# Fitting a helical minibinder to a DUF503 protein

How can a bundle of helices grip a surface made largely of β-strands? The site on this target, a DUF503 domain-containing protein from a Chloroflexota bacterium, mixes small and greasy side chains with scattered charges. A binder must cover the nonpolar surface without stranding polar groups away from water. All structures here are models, and every effect on binding is a prediction drawn from them.

Target sequence: MTVVTVLTVELLIFESASLKDKRSVVRSVLQRTRNKFGVAAAEVDDQDDRTRAKLAFAAISSDSQISHANAQKVIEFLERERLDCQLGEVSTETFSL

Starting binder, 84 residues in three helices: SPELDEEAKELFKAAVEQLEEVIKDSGVDKEEGIEELIEKAEEKVKEVKSEDSSGEDSPVKKFKIAILKLIIEMLEQMLEELNQ

Structure prediction before any mutation:
């Protein structure tokens, strides 16, 4: 059984001076989460918003508990690390193939 | 959007690593396992596309479809490599 967990998060970059600054923060978050947790990651909305980003992550596993746990590790990373942003709305969805 | 396409390459790499592990753990013949996953992923794309009401063409729905299509593309490449 192949299980996919999709995690959607909102990042708030209140002190961004420019769209370039926001994009730099987003790029760093995506790169670090991919490398550290082996998740698929992308900016999915608000690409032109200077102070807000909507990101989506996907974790894949043979077990729903593992897939969900990997998504949870990403959430904890975003909450714990000093990323020049604040974590806003968070949602998860799990489905099997 | 063009930004999603660049990040699709990173999605592709991460998904390949995870899919190889899942197929290895499944215990079925590798070629058959890949073919079954392709069929299931194609069915899931149809299900996600038909999702209605408050979640119509949301950014998340588009992301789910993009993930599934990349999974299918990767599985097809794995199948081609097995048949060489």

Each round alters the incumbent, the best design so far, and is judged against it. Residues belong to the binder unless identified as the target's.

## Helix 1 and its surroundings

Problem 1: What follows from changing Val22 to Ala in helix 1 and Pro59 to Leu in helix 3?

Solution: Predicted affinity is about the same, so the starting design stays. Ala22 still meets target Ser61 and Ser62, while Leu59 keeps target Val44 but leaves Asp45. Both positions seem to allow some variation in size.

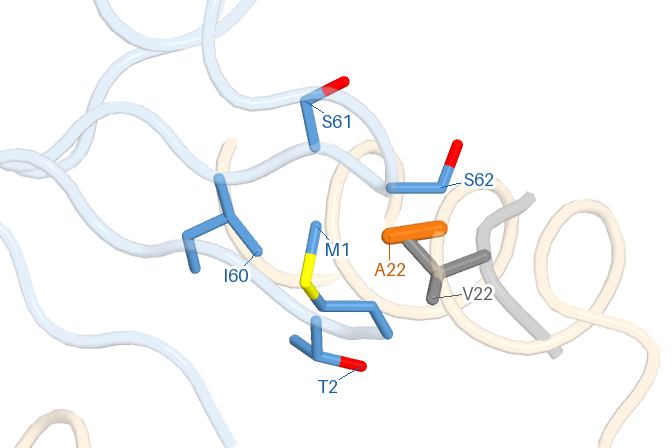
Val22 to Ala near target Ser61 and Ser62, with the old side chain gray, the new one orange and target residues blue. Dashes in these pictures mark polar contacts in a single prediction; a bond that most other predictions lack is treated as absent in the text.

Problem 2: How do Gln18 to Ser and, in helix 2, Ala41 to Ile fare?

Solution: This design is expected to be a weaker binder and is dropped. Gln18 hydrogen-bonds to the backbone of target Gly38 and Ile60, which the shorter serine fails to do. Ile41 rests more fully on target Leu97, apparently too little compensation.

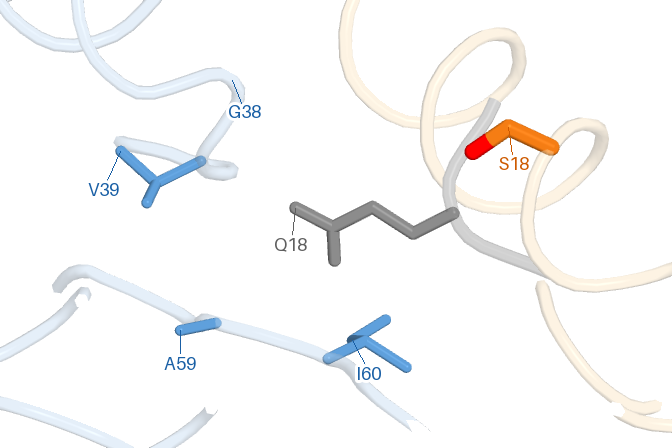
Gln18 to Ser beside target Gly38 and Ile60.

Problem 3: What about Leu11 to Pro in helix 1, with Ile34 to Leu in helix 2?

Solution: Predicted affinity is higher, and both changes enter the incumbent. Leu11 lay against target Ala40; Pro11 instead forms a backbone hydrogen bond with target Ala41. Proline has no amide hydrogen, so its carbonyl must be the acceptor. Nearby, Ala14 and Ala15 settle onto the target's stretch from Gly38 to Ala40. Position 34 makes no lasting contact either way, making proline the likelier, though unisolated, cause.

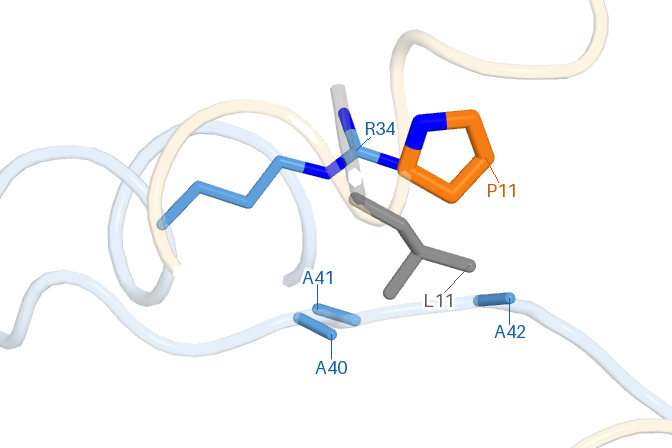
Leu11 to Pro beside target Ala40, Ala41 and Ala42.

Problem 4: Suppose Pro11 goes back to Leu while Lys64, in helix 3, changes to Phe?

Solution: The design is much less likely to bind, by the model, and is discarded. The binder shifts, and Leu11 meets target Arg34 without the backbone bond. Phe64 covers the same target residues as lysine, Val6, Glu93 and Phe95, but cannot form its salt bridge with Glu93. Either polar loss could matter.

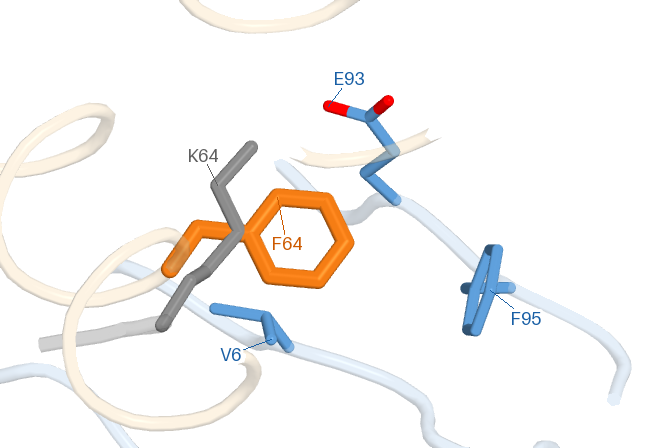
Lys64 to Phe among target Val6, Glu93 and Phe95.

Problem 5: How does helix 1 respond to Ala15 to Gly and Glu20 to Lys?

Solution: The pair scores below the incumbent and is dropped. Ala15 sat on target Val39, Ala40 and Ile60, whereas glycine only grazes Ile60. The binder moves, losing Pro11's hydrogen bond. Position 20 stays clear of the target, but its charge reversal could act indirectly.

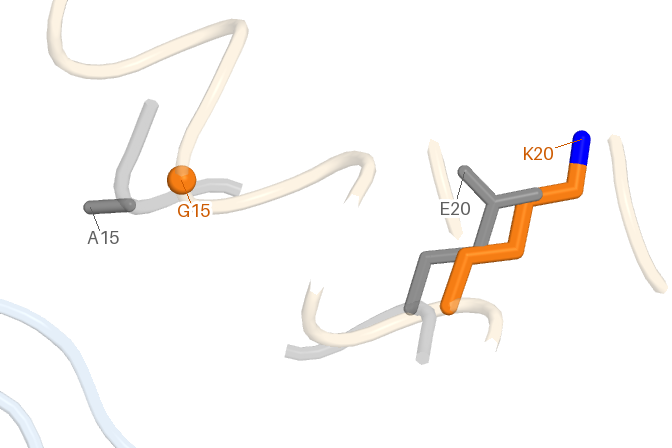
Ala15 to Gly and Glu20 to Lys, with the old binder overlaid on the new pose and no target residue near enough to draw.

Problem 6: What comes of Phe12 to Trp in helix 1 and Leu37 to Ser in helix 2?

Solution: Predicted affinity is lower, so neither is kept. Tryptophan meets target Ala40 just as phenylalanine does, and position 37 trades a faint touch on target Thr2 for one on Leu97. Elsewhere, Ala14, Lys44 and Phe63 lose contacts while others form, perhaps because the bundle repacks.

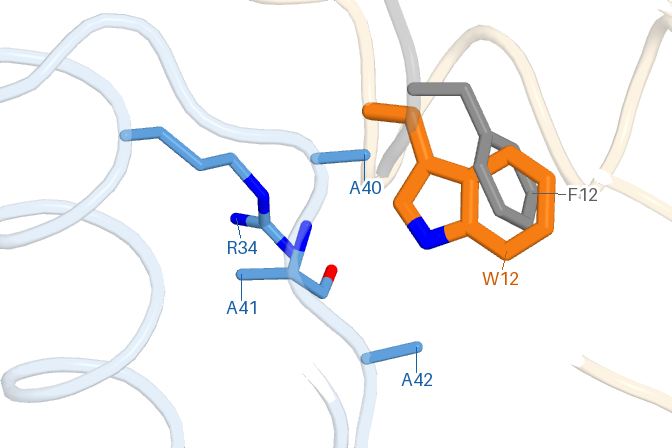
Phe12 to Trp near target Ala40.

## Helix 2 and its neighbours

Problem 7: What is the effect of Gln18 to Met with Ala41 to Thr?

Solution: The design scores level with the incumbent, which stays. By now Gln18 only brushes target Phe37 and Gly38, so methionine, which rests on Gly38, has no hydrogen bond to forfeit. Thr41 keeps alanine's contact with target Leu97.

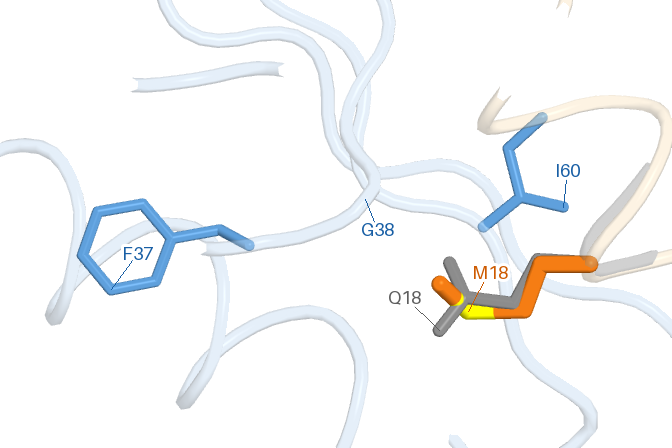
Gln18 to Met near target Phe37 and Gly38.

Problem 8: How about Leu37 to Phe and, in helix 3, Leu68 to His?

Solution: The result is expected to be a far weaker binder and is set aside. Phe37 remains at the fringe, near target Thr2 and Leu97. His68 keeps leucine's partners, target Phe95 and Leu97, but brings a polar ring to a greasy patch, plausibly at a cost in lost hydration. Lys64 also leaves target Val6.

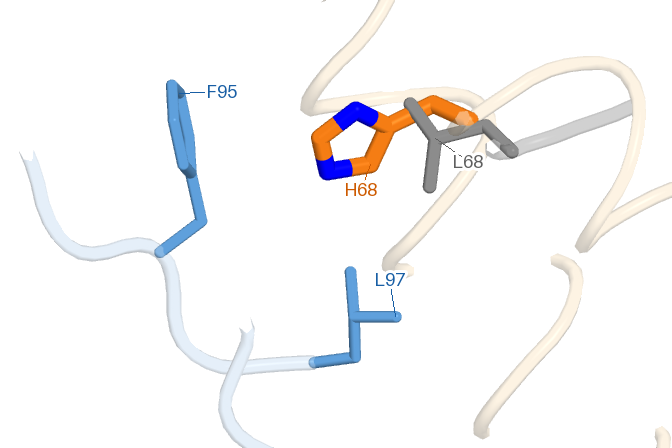
Leu68 to His against target Phe95 and Leu97.

## Helix 3 and the face of the sheet

Problem 9: What happens when Ala15 to Gly is paired with Ile67 to Leu in helix 3?

Solution: This design is more likely to bind, by the model, and becomes the incumbent with both changes. Gly15 lightly touches target Gly38 through Ala40 and Ile60, Leu67 retains isoleucine's contact with that Ile60, and Val22 gains target Ser61. Leucine suits helices well and may fit better here, but the contacts offer little explanation. Given round 5, glycine's value may depend on its partner change.

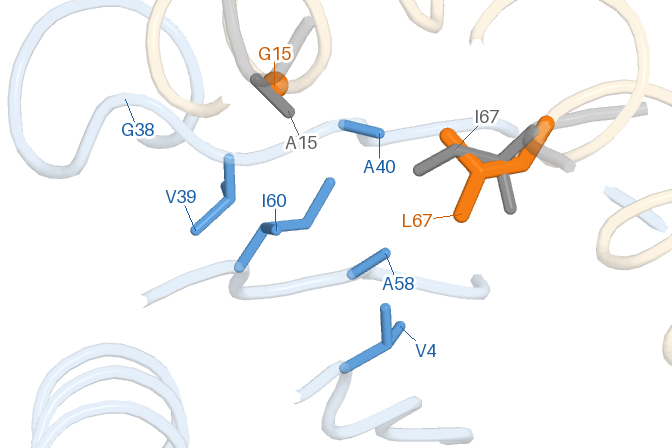
Ala15 to Gly and Ile67 to Leu around target Gly38, Val39, Ala40 and Ile60.

Problem 10: What do Glu56 to Ser, in the loop before helix 3, and Pro59 to Leu achieve?

Solution: Predicted affinity hardly moves, and the incumbent stands. Unlike glutamate, Ser56 engages the target, hydrogen-bonding to Asp45 and touching Lys54. Leu59 keeps target Val44 and Asp45, while Val60 leaves target Thr8. An exposed hydrogen bond may earn little because water competes for it.

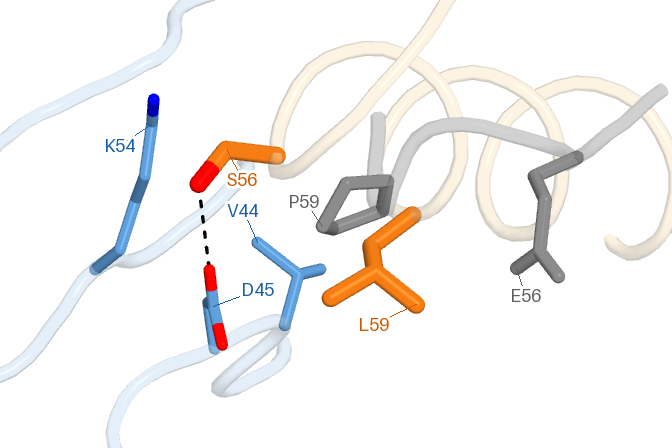
Pro59 to Leu and Glu56 to Ser near target Val44, Asp45 and Lys54.

Problem 11: How does helix 3 take Leu67 to Gly and Ile71 to Val?

Solution: The pair scores far below the incumbent and is dropped. Gly67 gives up target Ile60 and only skims Val6 and Ala58. Val71 moves from the margin of target Ile60 onto Val4 as the binder shifts, breaking Pro11's hydrogen bond. Glycine probably both leaves a cavity and loosens the helix.

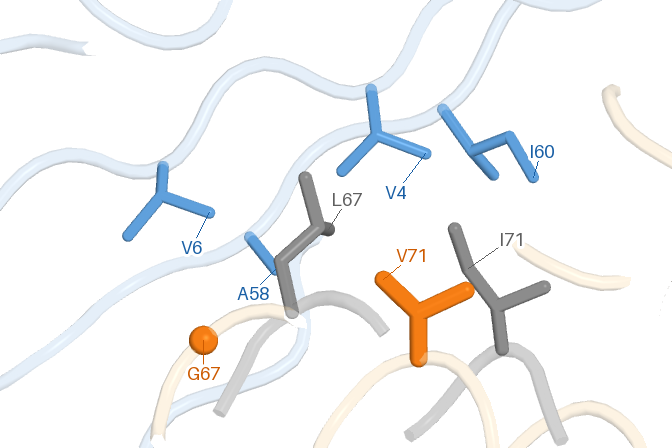
Leu67 to Gly and Ile71 to Val near target Val4, Val6, Ala58 and Ile60, with the old binder overlaid on the new pose.

Problem 12: What results from Gly15 to Phe and, in helix 2, Lys44 to Trp?

Solution: Predicted affinity is much lower, so both are discarded. Phe15 reaches target Val4, Ala40 and Ala58 through Ile60. Trp44 keeps target Phe95 and swaps Leu97 for a hydrogen bond to the Ser96 backbone. However, the binder shifts and Pro11 loses its hold, suggesting that the added bulk props helix 1 out of place.

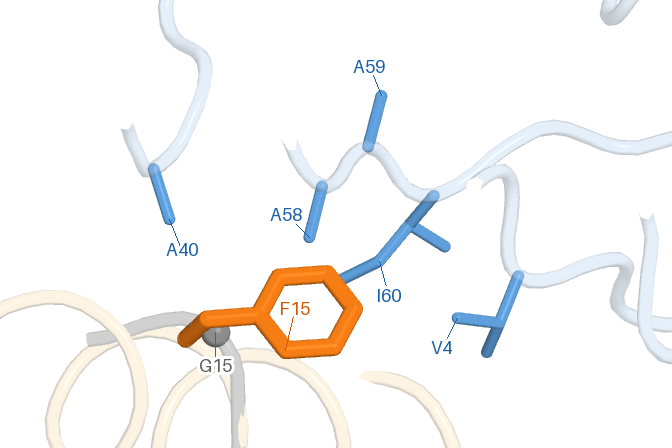
Gly15 to Phe among target Val4, Ala40, Ala58 and Ile60, with the old binder overlaid on the new pose.

Problem 13: What of Lys30 to Thr, in the first loop, with Pro59 to Leu?

Solution: The model finds binding about equally likely, and the incumbent remains. Position 30 has no stable target contact in either form, and Leu59 preserves proline's contacts with target Val44 and Asp45. Val22 and Val60 shed contacts at little apparent cost.

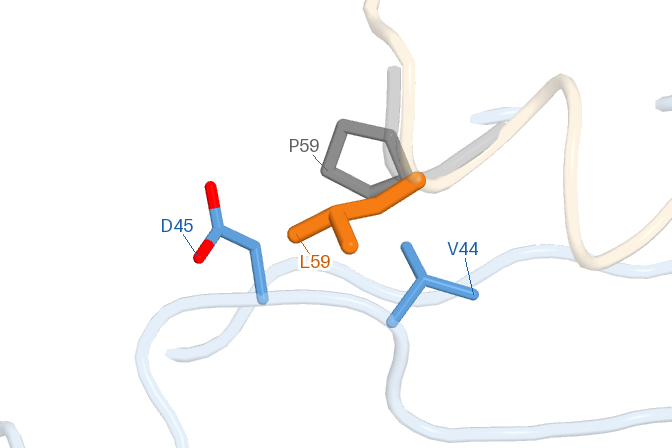
Pro59 to Leu against target Val44 and Asp45.

## Position 12 and the interface margins

Problem 14: What if Pro59 to Leu accompanies Phe12 to Met?

Solution: The design is expected to be a much weaker binder and is dropped. Leu59 again meets target Val44 and Asp45, and its earlier tolerance directs suspicion to methionine. Both residues at position 12 merely graze target Ala40, yet Pro11 loses target Ala42 and Ala14 loses target Gly38. The ring may support helix 1 from within the binder.

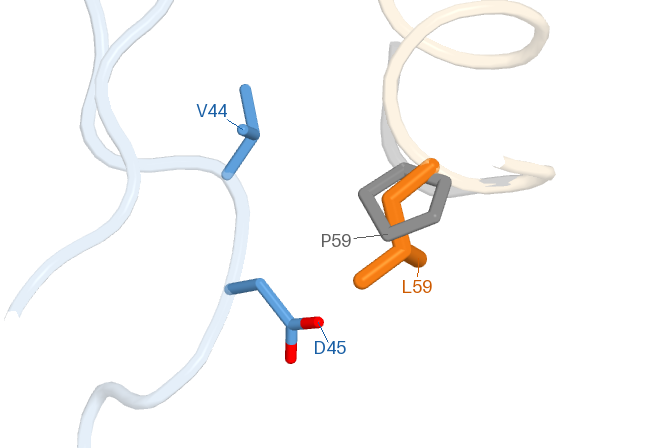
Pro59 to Leu beside target Val44 and Asp45.

Problem 15: How do Phe12 to Ala and, in the second loop, Glu51 to Ser compare?

Solution: They score far below the incumbent and are not kept. Ser51 removes a like-charge approach to target Glu93, which should help, and Ala12 still grazes target Ala40. These contacts do not explain the loss; a hollow left by the ring might.

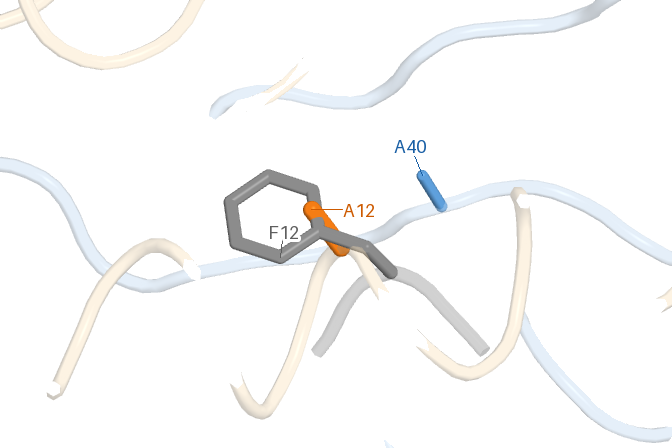
Phe12 to Ala near target Ala40.

Problem 16: And Phe12 to Ile with Glu51 to Val?

Solution: Again predicted affinity is far lower, and the incumbent stays. Val51 makes no lasting target contact. Ile12 meets target Ala42, while Pro11 loses that residue and its backbone bond. Hydrophobicity alone seems insufficient at position 12, where phenylalanine's shape may count.

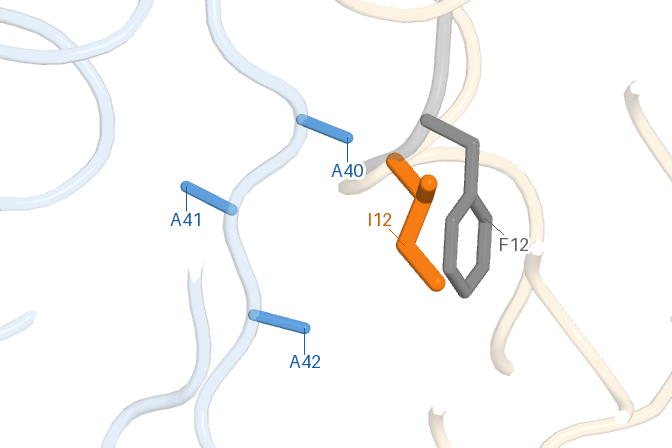
Phe12 to Ile near target Ala40, Ala41 and Ala42.

Problem 17: What follows from Lys40 to Tyr in helix 2 and Pro59 to Phe?

Solution: Binding is much less likely, by the model, and both are dropped. Tyr40 keeps target Leu97, and Phe59 keeps target Val44 and Asp45, but the binder shifts and Pro11's hydrogen bond disappears. Either ring could be too bulky for the earlier seating.

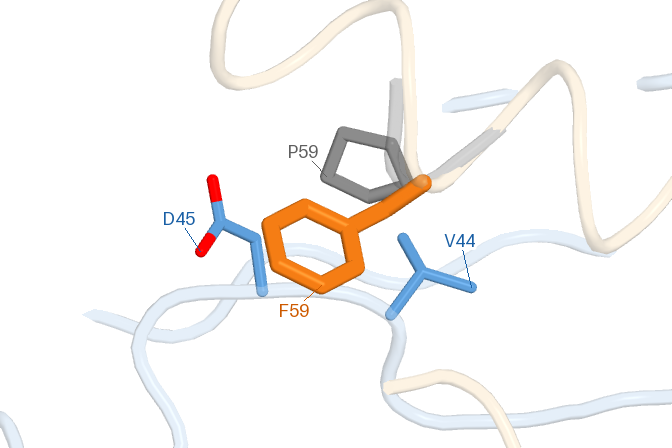
Pro59 to Phe against target Val44 and Asp45.

Problem 18: How does Lys40 to Tyr fare alongside Lys44 to Arg?

Solution: The pair scores below the incumbent and is discarded. Tyr40 again meets target Leu97. Arg44 keeps target Phe95 but exchanges Leu97 for a hydrogen bond to the Ser96 backbone. The binder moves, and Ala8 takes over Pro11's bond to target Ala41, apparently a less favourable register.

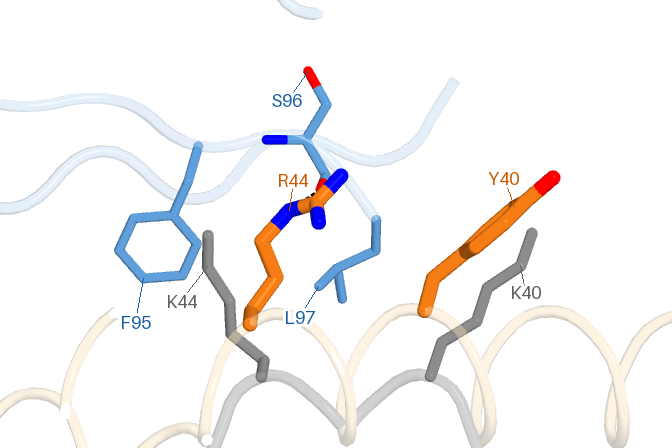
Lys44 to Arg and Lys40 to Tyr near target Phe95, Ser96 and Leu97.

Problem 19: What do Leu19 to Gln, in helix 1, and Glu51 to Lys do?

Solution: Predicted affinity is lower, so the incumbent holds. Gln19 keeps target Ile60 and hydrogen-bonds to the backbone there and at Gly38, but gives up leucine's contact with target Thr2. Lys51 forms no salt bridge with target Glu93. The binder shifts and Pro11's bond is lost, which may outweigh the new ones.

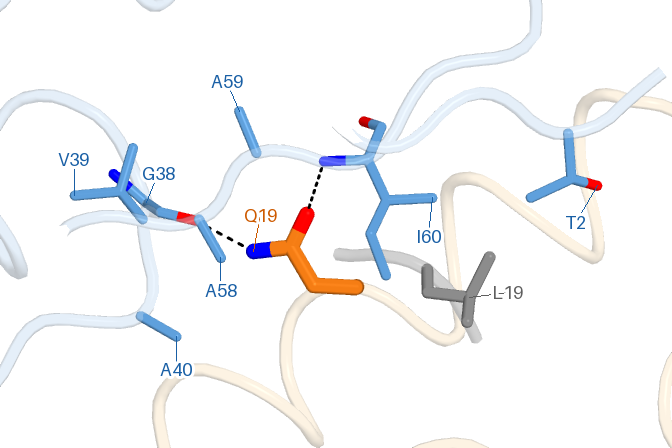
Leu19 to Gln near target Thr2, Gly38 and Ile60.

## What this target wants

The best design comes from round 9 and carries Leu11 to Pro, Ala15 to Gly, Ile34 to Leu and Ile67 to Leu. It is expected to be a far stronger binder than the start, and its interface is modelled with confidence.

Final sequence: SPELDEEAKEPFKAGVEQLEEVIKDSGVDKEEGLEELIEKAEEKVKEVKSEDSSGEDSPVKKFKIALLKLIIEMLEQMLEELNQ

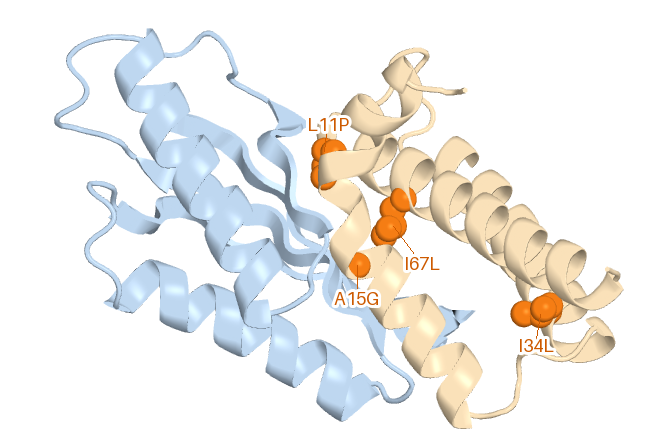
The final complex, with the target pale blue, the binder pale orange and side chains that differ from the start as orange spheres.

The predictions favor a close-seated helix 1, with Pro11 bonded to the backbone of target Ala41, small residues at 14 and 15, phenylalanine at 12, and Leu19 on target Thr2 and Ile60.

Across the sheet they favor nonpolar side chains. Phe63, never varied, spans target Val6, Ala42, Val44 and Ala56 through Ala58, while Leu67 covers target Ile60 and Leu68 covers target Phe95. Lysines suit the margins, with Lys64 pairing with target Glu93, and Lys40 and Lys44 lying along target Leu97. Position 59 tolerates proline or leucine.

Since changes came in pairs, individual blame is uncertain. Still, the predictions argue against replacing Phe12, adding aromatic bulk at 15, 40, 44, 59 or 64, and placing glycine at 67 or histidine at 68. New contacts that come with a displaced helix 1 bring no predicted gain.